# Reading side-chain swaps in a minibinder against a SPOR domain-containing protein

The target is a SPOR domain-containing protein from Pseudomonadota, possibly a single domain of it.

Target sequence: MWFVFEAEYQIENGRANWNKPVPETMVWHGPFATEAQAENVVRARMWAKIDIYAHKARAVDLTVRD

Starting minibinder, 83 residues: SEEEELRKLLKRVMKAVRRIFKEELKDFKPEDIDKAADIIIAKDGDLAKALMEEYKKDPKNATAILGLATLALFAMLEVLEQQ

Co-folded model of the target and the binder:
Amino acid sequence: MWFVFEAEYQIENGRANWNKPVPETMVWHGPFATEAQAENVVRARMWAKIDIYAHKARAVDLTVRD
Amino acid sequence: SEEEELRKLLKRVMKAVRRIFKEELKDFKPEDIDKAADIIIAKDGDLAKALMEEYKKDPKNATAILGLATLALFAMLEVLEQQ
């Protein structure tokens, strides 16, 4: 089961800190049946947020294992 | 007990979240699991129990999976900020 996670990240000393997402900007999209469908959404989100310096989206597989 | 069952599920969810968010959670250690679970139960315990019940009915329920993952991620990040 595929999802897209996107967030804005904290700016430290003029650079994005890609380890520290800003909680109120966290968004999930999905579910998607395939990685390809999720990656299409990633591209759309990256274009929609192109003007936001510290934004990133990525496809993830949220499998909860025993 | 229901709380013990919830803690077991949250541990499994946190393992998945830690695997996915390796960079964001790089400093999150196994001994931090109980701390994160305590935060979830204290702040969002009723919601977490409701999401667990939905997950038990259908382990492929996207709303239950995302709700549990979101609670876990927020709590895990909070634990790291307290350190």

The site centres on target strands bearing Phe3, Phe5, Trp28 and Arg58. Loops add Asn19, Pro21 and Met26, near helical Pro23, and the stretch from Leu62 to Asp66. The binder meets this surface with helix 1, the following loop and helix 3.

All structures and outcomes here come from a structural model, so they are plausible predictions that remain unmeasured. Each mutant is compared with its parent, the best design so far. Swapped residues always belong to the binder, and the partners they touch to the target.

## Alanine 69 to threonine

Ala69, in helix 3, rests against the target's Leu62. Does a slightly larger, branched side chain help?

Result: The modelled interface is about as good, and the parent stays. Thr69 also reaches Trp28, while the binder's Ile20 loses Leu62, so gain and loss may cancel.

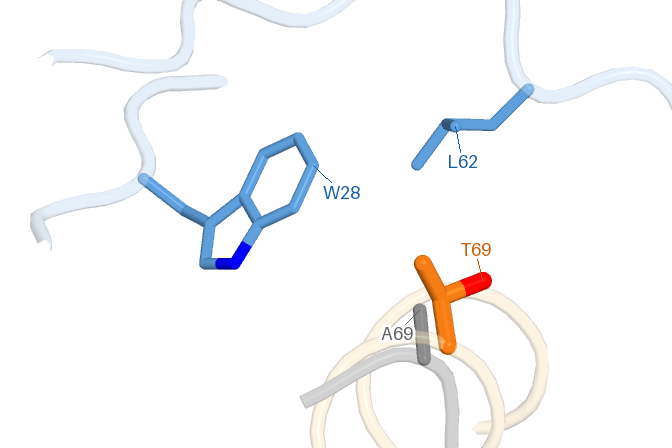
Alanine 69 to threonine, with the old side chain gray, the new one orange, and target Trp28 and Leu62 blue. These views use one predicted model apiece and draw its polar contacts as dashes; the text goes by what most predictions agree on, which may be fewer bonds.

## Glycine 67 to alanine, phenylalanine 74 to threonine

In helix 3, Gly67 has no lasting partner, while Phe74 covers the target's Pro23 and Met26. What follows from adding a methyl and giving up a ring?

Result: Predicted binding hardly changes, and neither swap is kept. Ala67 stays off the target and Thr74 only grazes Met26. The ring may be dispensable, or alanine's preference for helices may offset its loss.

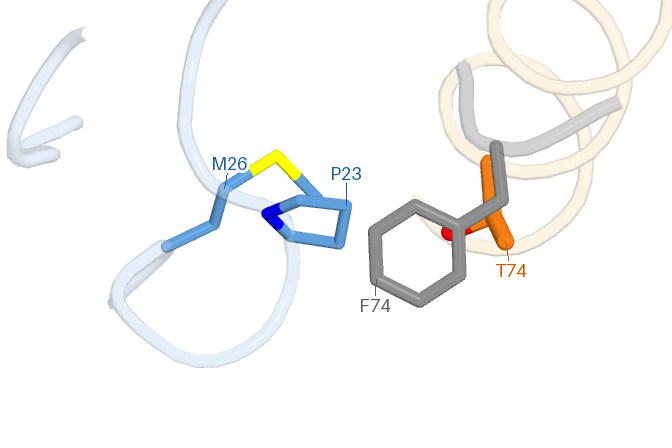
Phenylalanine 74 to threonine, beside target Pro23 and Met26.

## Leucine 66 to threonine

Leu66, in helix 3, lies against the target's Phe3 and Trp28. How does a smaller, partly polar residue fare against these rings?

Result: The swap is predicted to stabilize the complex and is carried forward. Thr66 keeps the same partners, while the binder's Ala69 gains Trp28 and its Glu24 loses Pro21. A shorter side chain perhaps lets the helix settle closer.

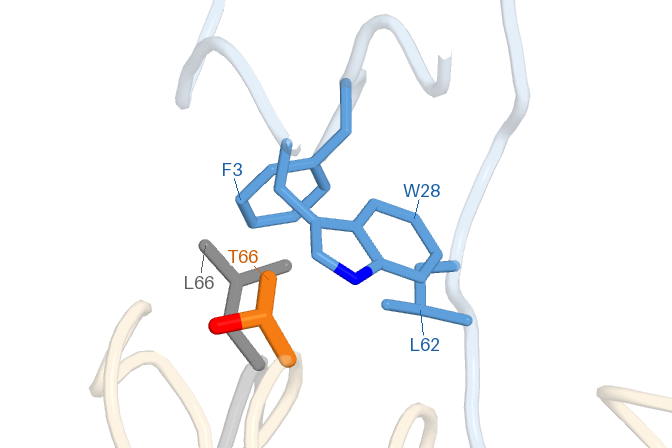
Leucine 66 to threonine, with target Phe3, Trp28 and Leu62.

## Arginine 12 to lysine, threonine 63 to lysine

Arg12, in helix 1, hydrogen-bonds to the backbone of the target's Arg65 and touches Asp66. Thr63, in helix 3, makes no consistent contact. Do lysines change anything?

Result: The pair is expected to be neutral, so the parent remains. Lys12 trades the hydrogen bond for a salt bridge with Asp66, plausibly an even exchange, and Lys63 finds no steady partner.

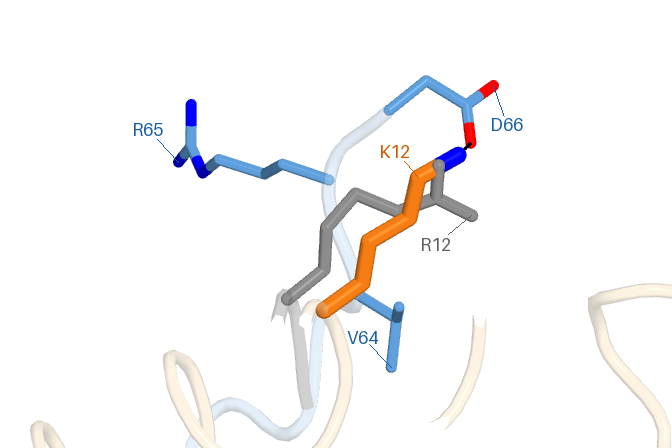
Arginine 12 to lysine, near target Val64, Arg65 and Asp66.

## Lysine 60 to asparagine, threonine 66 to leucine

Lys60, in a loop, touches the target's Met1, and Thr66 meets Phe3 and Trp28. What happens when leucine returns alongside a neutral loop residue?

Result: The modelled interface deteriorates, and both swaps are dropped. Each position keeps its partners, but the binder's Ala69 loses Trp28 and its Glu24 regains Pro21. This reverses the earlier shift and points to Leu66, though Asn60 may contribute.

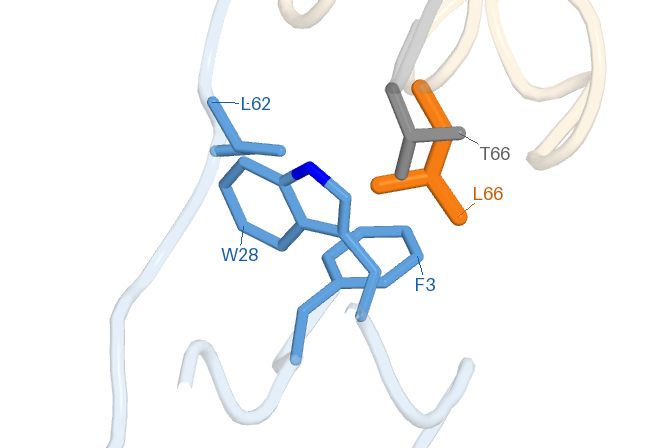
Threonine 66 to leucine, with target Phe3, Trp28 and Leu62.

## Arginine 12 to lysine, isoleucine 20 to alanine

Arg12 still meets the target's Arg65 and Asp66. Further along helix 1, Ile20 touches Val60 and Leu62, and its backbone hydrogen-bonds to Arg58. What does lysine do when paired with a trimmed position 20?

Result: This mutant is predicted to bind better and becomes the parent. Lys12 touches Val64 and pairs with Asp66, while Ala20 keeps only Val60. Among other shifts, the binder's Phe21 gains Val60 and its Phe74 gains Pro21. Less bulk may let the binder reseat, but neither swap is tested alone.

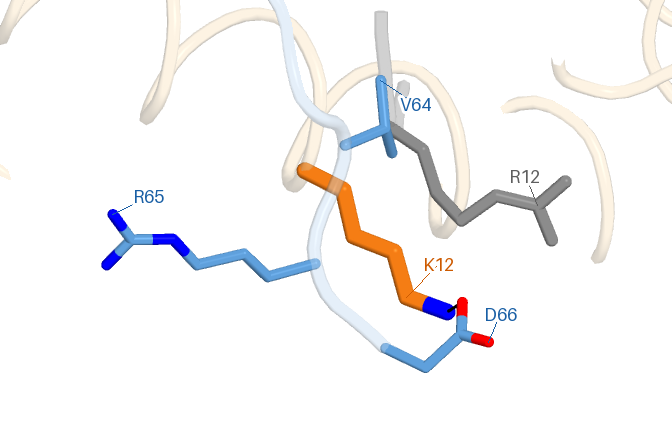
Arginine 12 to lysine, beside target Val64, Arg65 and Asp66.

## Alanine 62 to tryptophan

Ala62, early in helix 3, touches the target's Phe3. Would a large aromatic make a better neighbour?

Result: The swap is expected to hurt, and alanine stays. Trp62 keeps Phe3 and adds Pro31, so the contacts alone do not explain the decline.

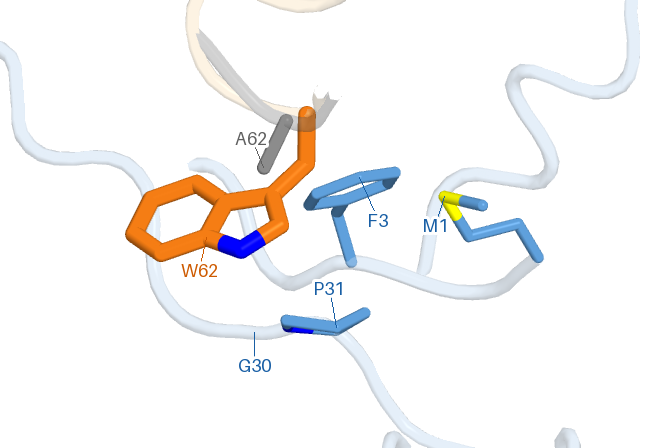
Alanine 62 to tryptophan, with target Met1, Phe3, Gly30 and Pro31.

## Arginine 19 to glutamine, phenylalanine 21 to asparagine

Arg19, in helix 1, sits near the target's similarly charged Arg65. Phe21, in the following loop, nestles among Phe5, Trp28, Arg58 and Val60. How do neutral amides serve here?

Result: The modelled interface deteriorates sharply, and the parent stands. The binder can no longer be placed reliably, so its new contacts are unknown. Losing the ring's hydrophobic packing probably outweighs any relief from charge repulsion.

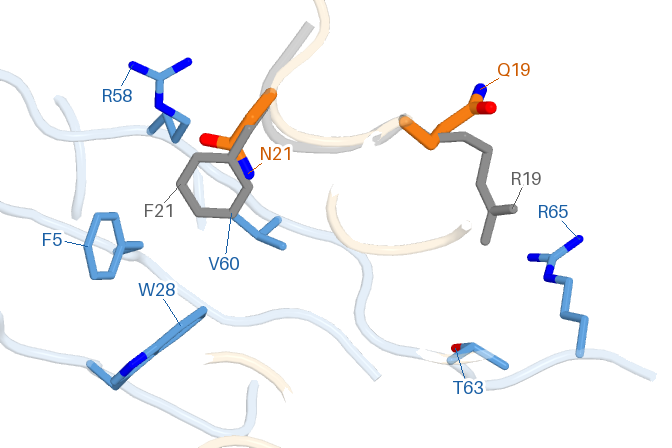
Phenylalanine 21 to asparagine and arginine 19 to glutamine, with target Phe5, Trp28, Arg58, Val60, Thr63 and Arg65.

## Glutamate 24 to leucine, phenylalanine 74 to valine

The loop residue Glu24 forms salt bridges with the target's Lys56 and Arg58, and Phe74 spans Pro21, Pro23 and Met26. What if both become aliphatic?

Result: The modelled interface improves greatly, and both swaps are carried forward. Leu24 lies against Asn19 and Pro21, while Val74 retains Pro23 and Met26. Contacts shift elsewhere too, with the binder's Ala16 reaching Val64 and its Ala20 leaving Val60. This proline-bearing stretch may suit modest nonpolar side chains, although the credit cannot be divided.

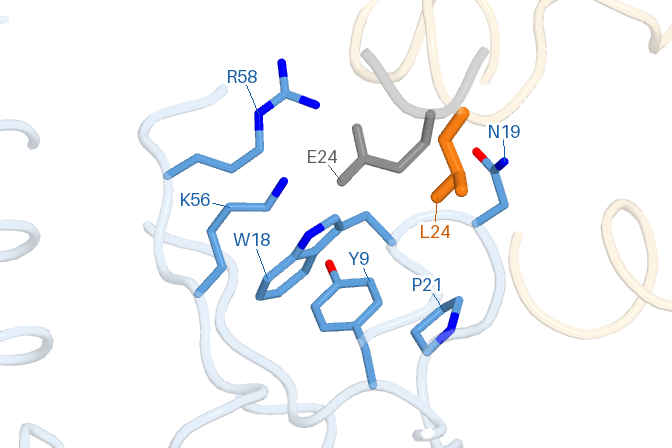
Glutamate 24 to leucine, among target Tyr9, Trp18, Asn19, Pro21, Lys56 and Arg58.

## Phenylalanine 21 to tryptophan

Phe21 now leans on the target's Phe5 and Trp28. Does a larger ring suit them?

Result: The mutant is predicted to bind worse and is set aside. Trp21 adds Arg58 and Val60, but the binder's Ala16, Leu24 and Leu73 lose Val64, Pro21 and Met26, respectively. The extra bulk may push these neighbours away from the target.

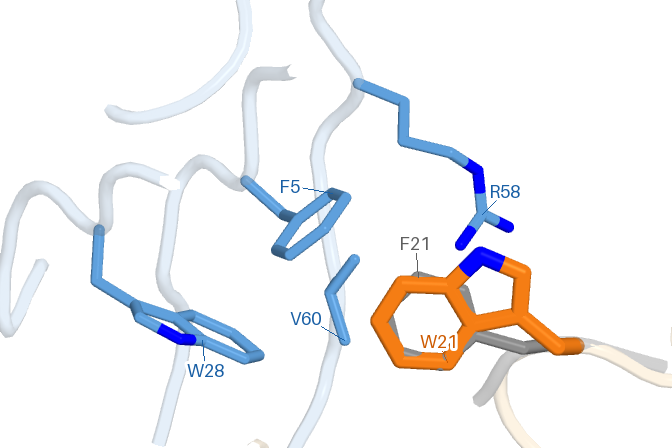
Phenylalanine 21 to tryptophan, with target Phe5, Trp28, Arg58 and Val60.

## Lysine 12 to glutamate, threonine 66 to leucine

Lys12 pairs with the target's Asp66, and Thr66 touches Phe3 and Trp28. What comes of reversing the charge and restoring leucine?

Result: Together they are predicted to destabilize the complex severely, and neither is kept. Glu12 loses the salt bridge and touches Arg65. Leu66 keeps its partners, but the binder's Ala69 leaves Trp28 and Leu62. Leucine may again hold helix 3 away, with repulsion from Asp66 possibly adding to the cost.

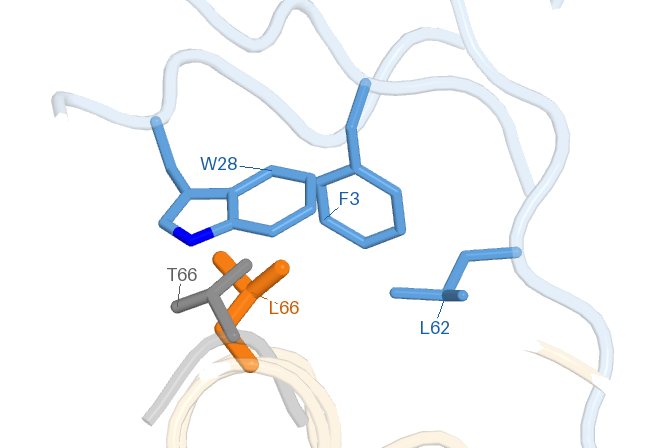
Threonine 66 to leucine, beside target Phe3, Trp28 and Leu62.

## Alanine 20 to glycine

Ala20 hydrogen-bonds through its backbone to the target's Arg58. Does its methyl group matter?

Result: The swap is expected neither to help nor to hurt, and alanine remains. Gly20 makes the same bond, which needs no side chain, and that probably explains the tolerance.

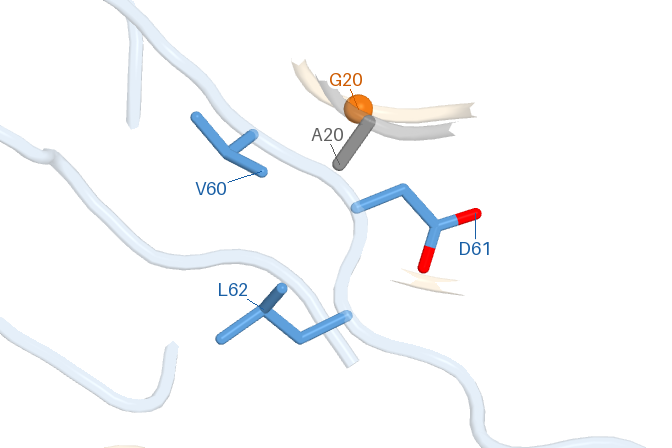
Alanine 20 to glycine, near target Val60, Asp61 and Leu62.

## Leucine 24 to phenylalanine, leucine 77 to phenylalanine

Leu24 touches the target's Asn19 and Pro21, and Leu77, in helix 3, shares Pro21. How do aromatic rings fare around this proline?

Result: Predicted binding is far worse, so the leucines stay. Phe24 moves to Trp18 and Lys56, while Phe77 takes Asn19 and Pro21. The rings may be competing for limited space.

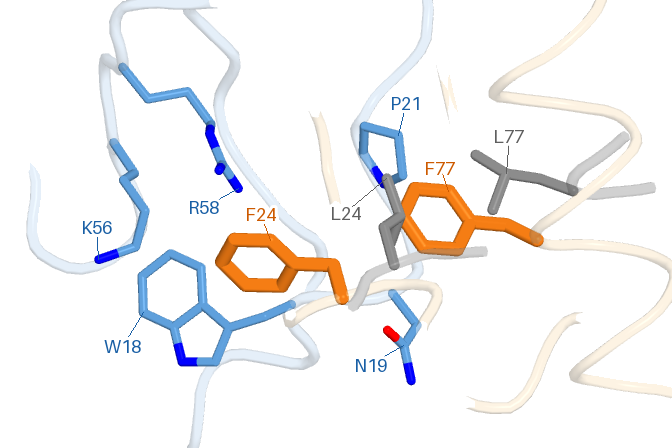
Leucine 24 to phenylalanine and leucine 77 to phenylalanine, with target Trp18, Asn19, Pro21, Lys56 and Arg58.

## Phenylalanine 21 to methionine, leucine 24 to histidine

Phe21 meets the target's Phe5 and Trp28, and Leu24 meets Asn19 and Pro21. What do a flexible chain and a polar ring offer instead?

Result: The pair is expected to hurt badly and is discarded. Met21 reaches only Phe5, and the binder's Ala69 loses Leu62. His24 keeps Pro21 and hydrogen-bonds to Tyr9, which apparently cannot make up for the lost packing.

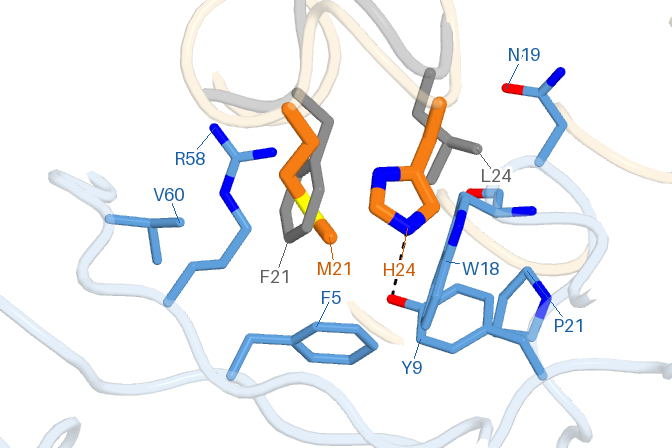
Leucine 24 to histidine and phenylalanine 21 to methionine, with target residues including Phe5, Tyr9, Asn19 and Pro21.

## Lysine 12 to alanine

Lys12 forms a salt bridge with the target's Asp66. What is that charge worth?

Result: The modelled interface holds about level, and the parent keeps lysine. Ala12 still touches Asp66, while the binder's Arg19 stops resting on Arg65. The bridge seems to add little, perhaps because water competes for charges at the target's chain end.

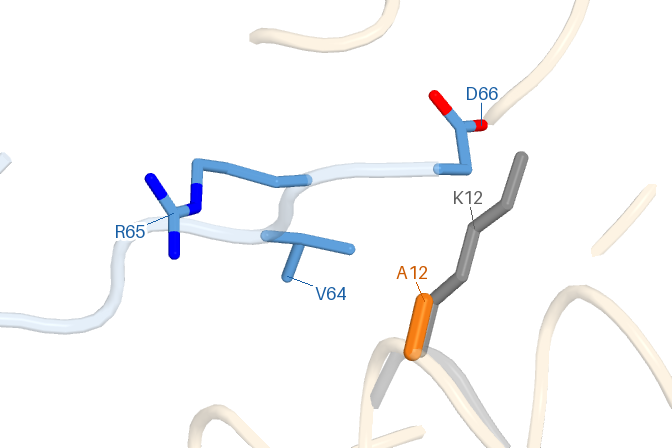
Lysine 12 to alanine, near target Val64, Arg65 and Asp66.

## Phenylalanine 21 to glycine, valine 74 to serine

Phe21 lies against the target's Phe5 and Trp28, and Val74 against Pro23 and Met26. What happens when both shrink?

Result: This mutant is predicted to bind far worse and is not kept. Gly21 takes over the backbone bond to Arg58 from the binder's Ala20, and Ser74 has no stable partner. Lost nonpolar packing is the likely cause, though each swap's share is unknown.

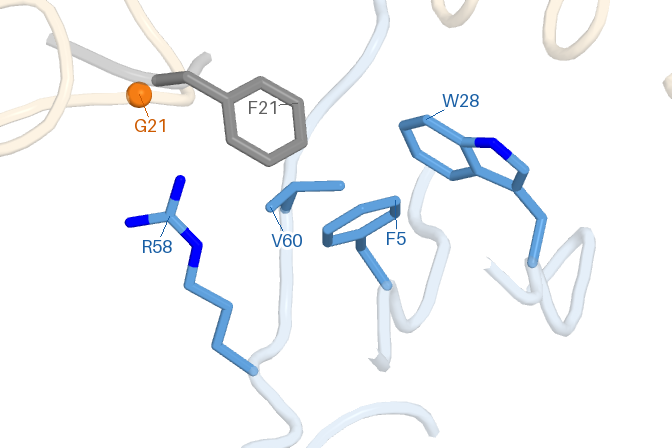
Phenylalanine 21 to glycine, with target Phe5, Trp28, Arg58 and Val60.

## Alanine 69 to arginine

Ala69 now touches the target's Trp28 and Leu62. How does a long, positive side chain fare beside them?

Result: The swap is predicted to destabilize the complex greatly, and the parent is retained. No dependable arrangement of the chains emerges. Threonine was tolerated in the starting design, so this nonpolar spot probably accepts a little growth but not arginine's length and charge.

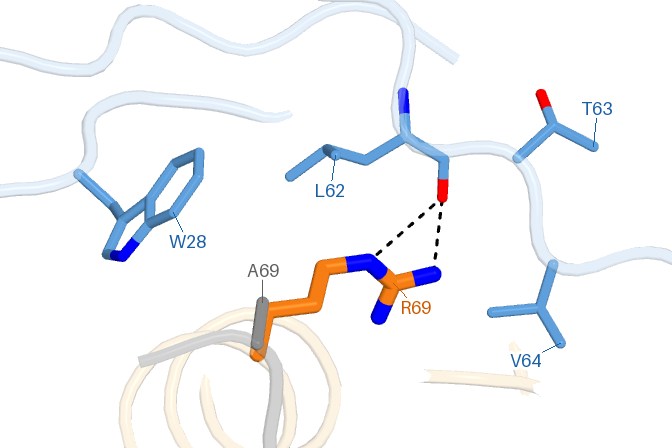
Alanine 69 to arginine, with target Trp28, Leu62, Thr63 and Val64.

## The best design and what the predictions favor

The best design combines arginine 12 to lysine, isoleucine 20 to alanine, glutamate 24 to leucine, leucine 66 to threonine and phenylalanine 74 to valine. It is predicted to bind far better than the start, with a confidently modelled interface.

Final sequence: SEEEELRKLLKKVMKAVRRAFKELLKDFKPEDIDKAADIIIAKDGDLAKALMEEYKKDPKNATAITGLATLALVAMLEVLEQQ

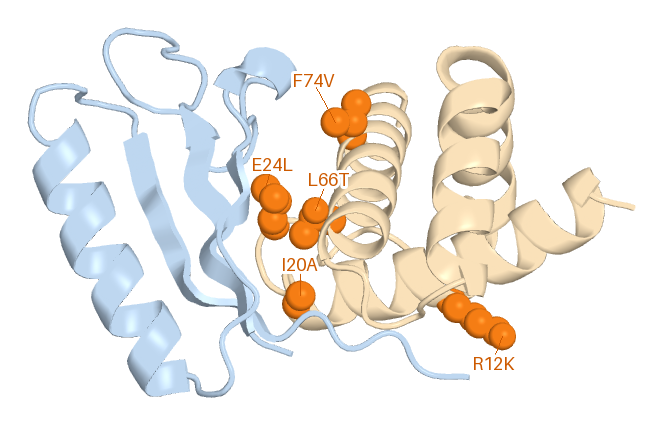
The whole final complex, with the target pale blue, the binder pale orange and side chains that differ from the start as orange spheres.

The predictions favor a close fit over the target's Phe3, Phe5 and Trp28. On the binder, that means phenylalanine at 21, threonine rather than leucine at 66, and small residues at 62 and 69. Every mutant replacing Phe21 fares worse, although only tryptophan is tested alone. The binder's Ile65 and Leu73 add nonpolar packing and its Thr70 hydrogen-bonds to Trp28, but these are never varied.

Around the target's Pro21, Pro23 and Met26, the favored combination is aliphatic: binder Leu24, Val74 and Leu77. Binder position 20 can be tiny, since its backbone meets Arg58, and position 12 accepts lysine or alanine. The predictions argue against tryptophan at 21 or 62, arginine at 69, paired phenylalanines at 24 and 77, and glutamate at 12 together with leucine at 66. Overall, they favor side chains sized to this largely nonpolar surface over added bulk or salt bridges.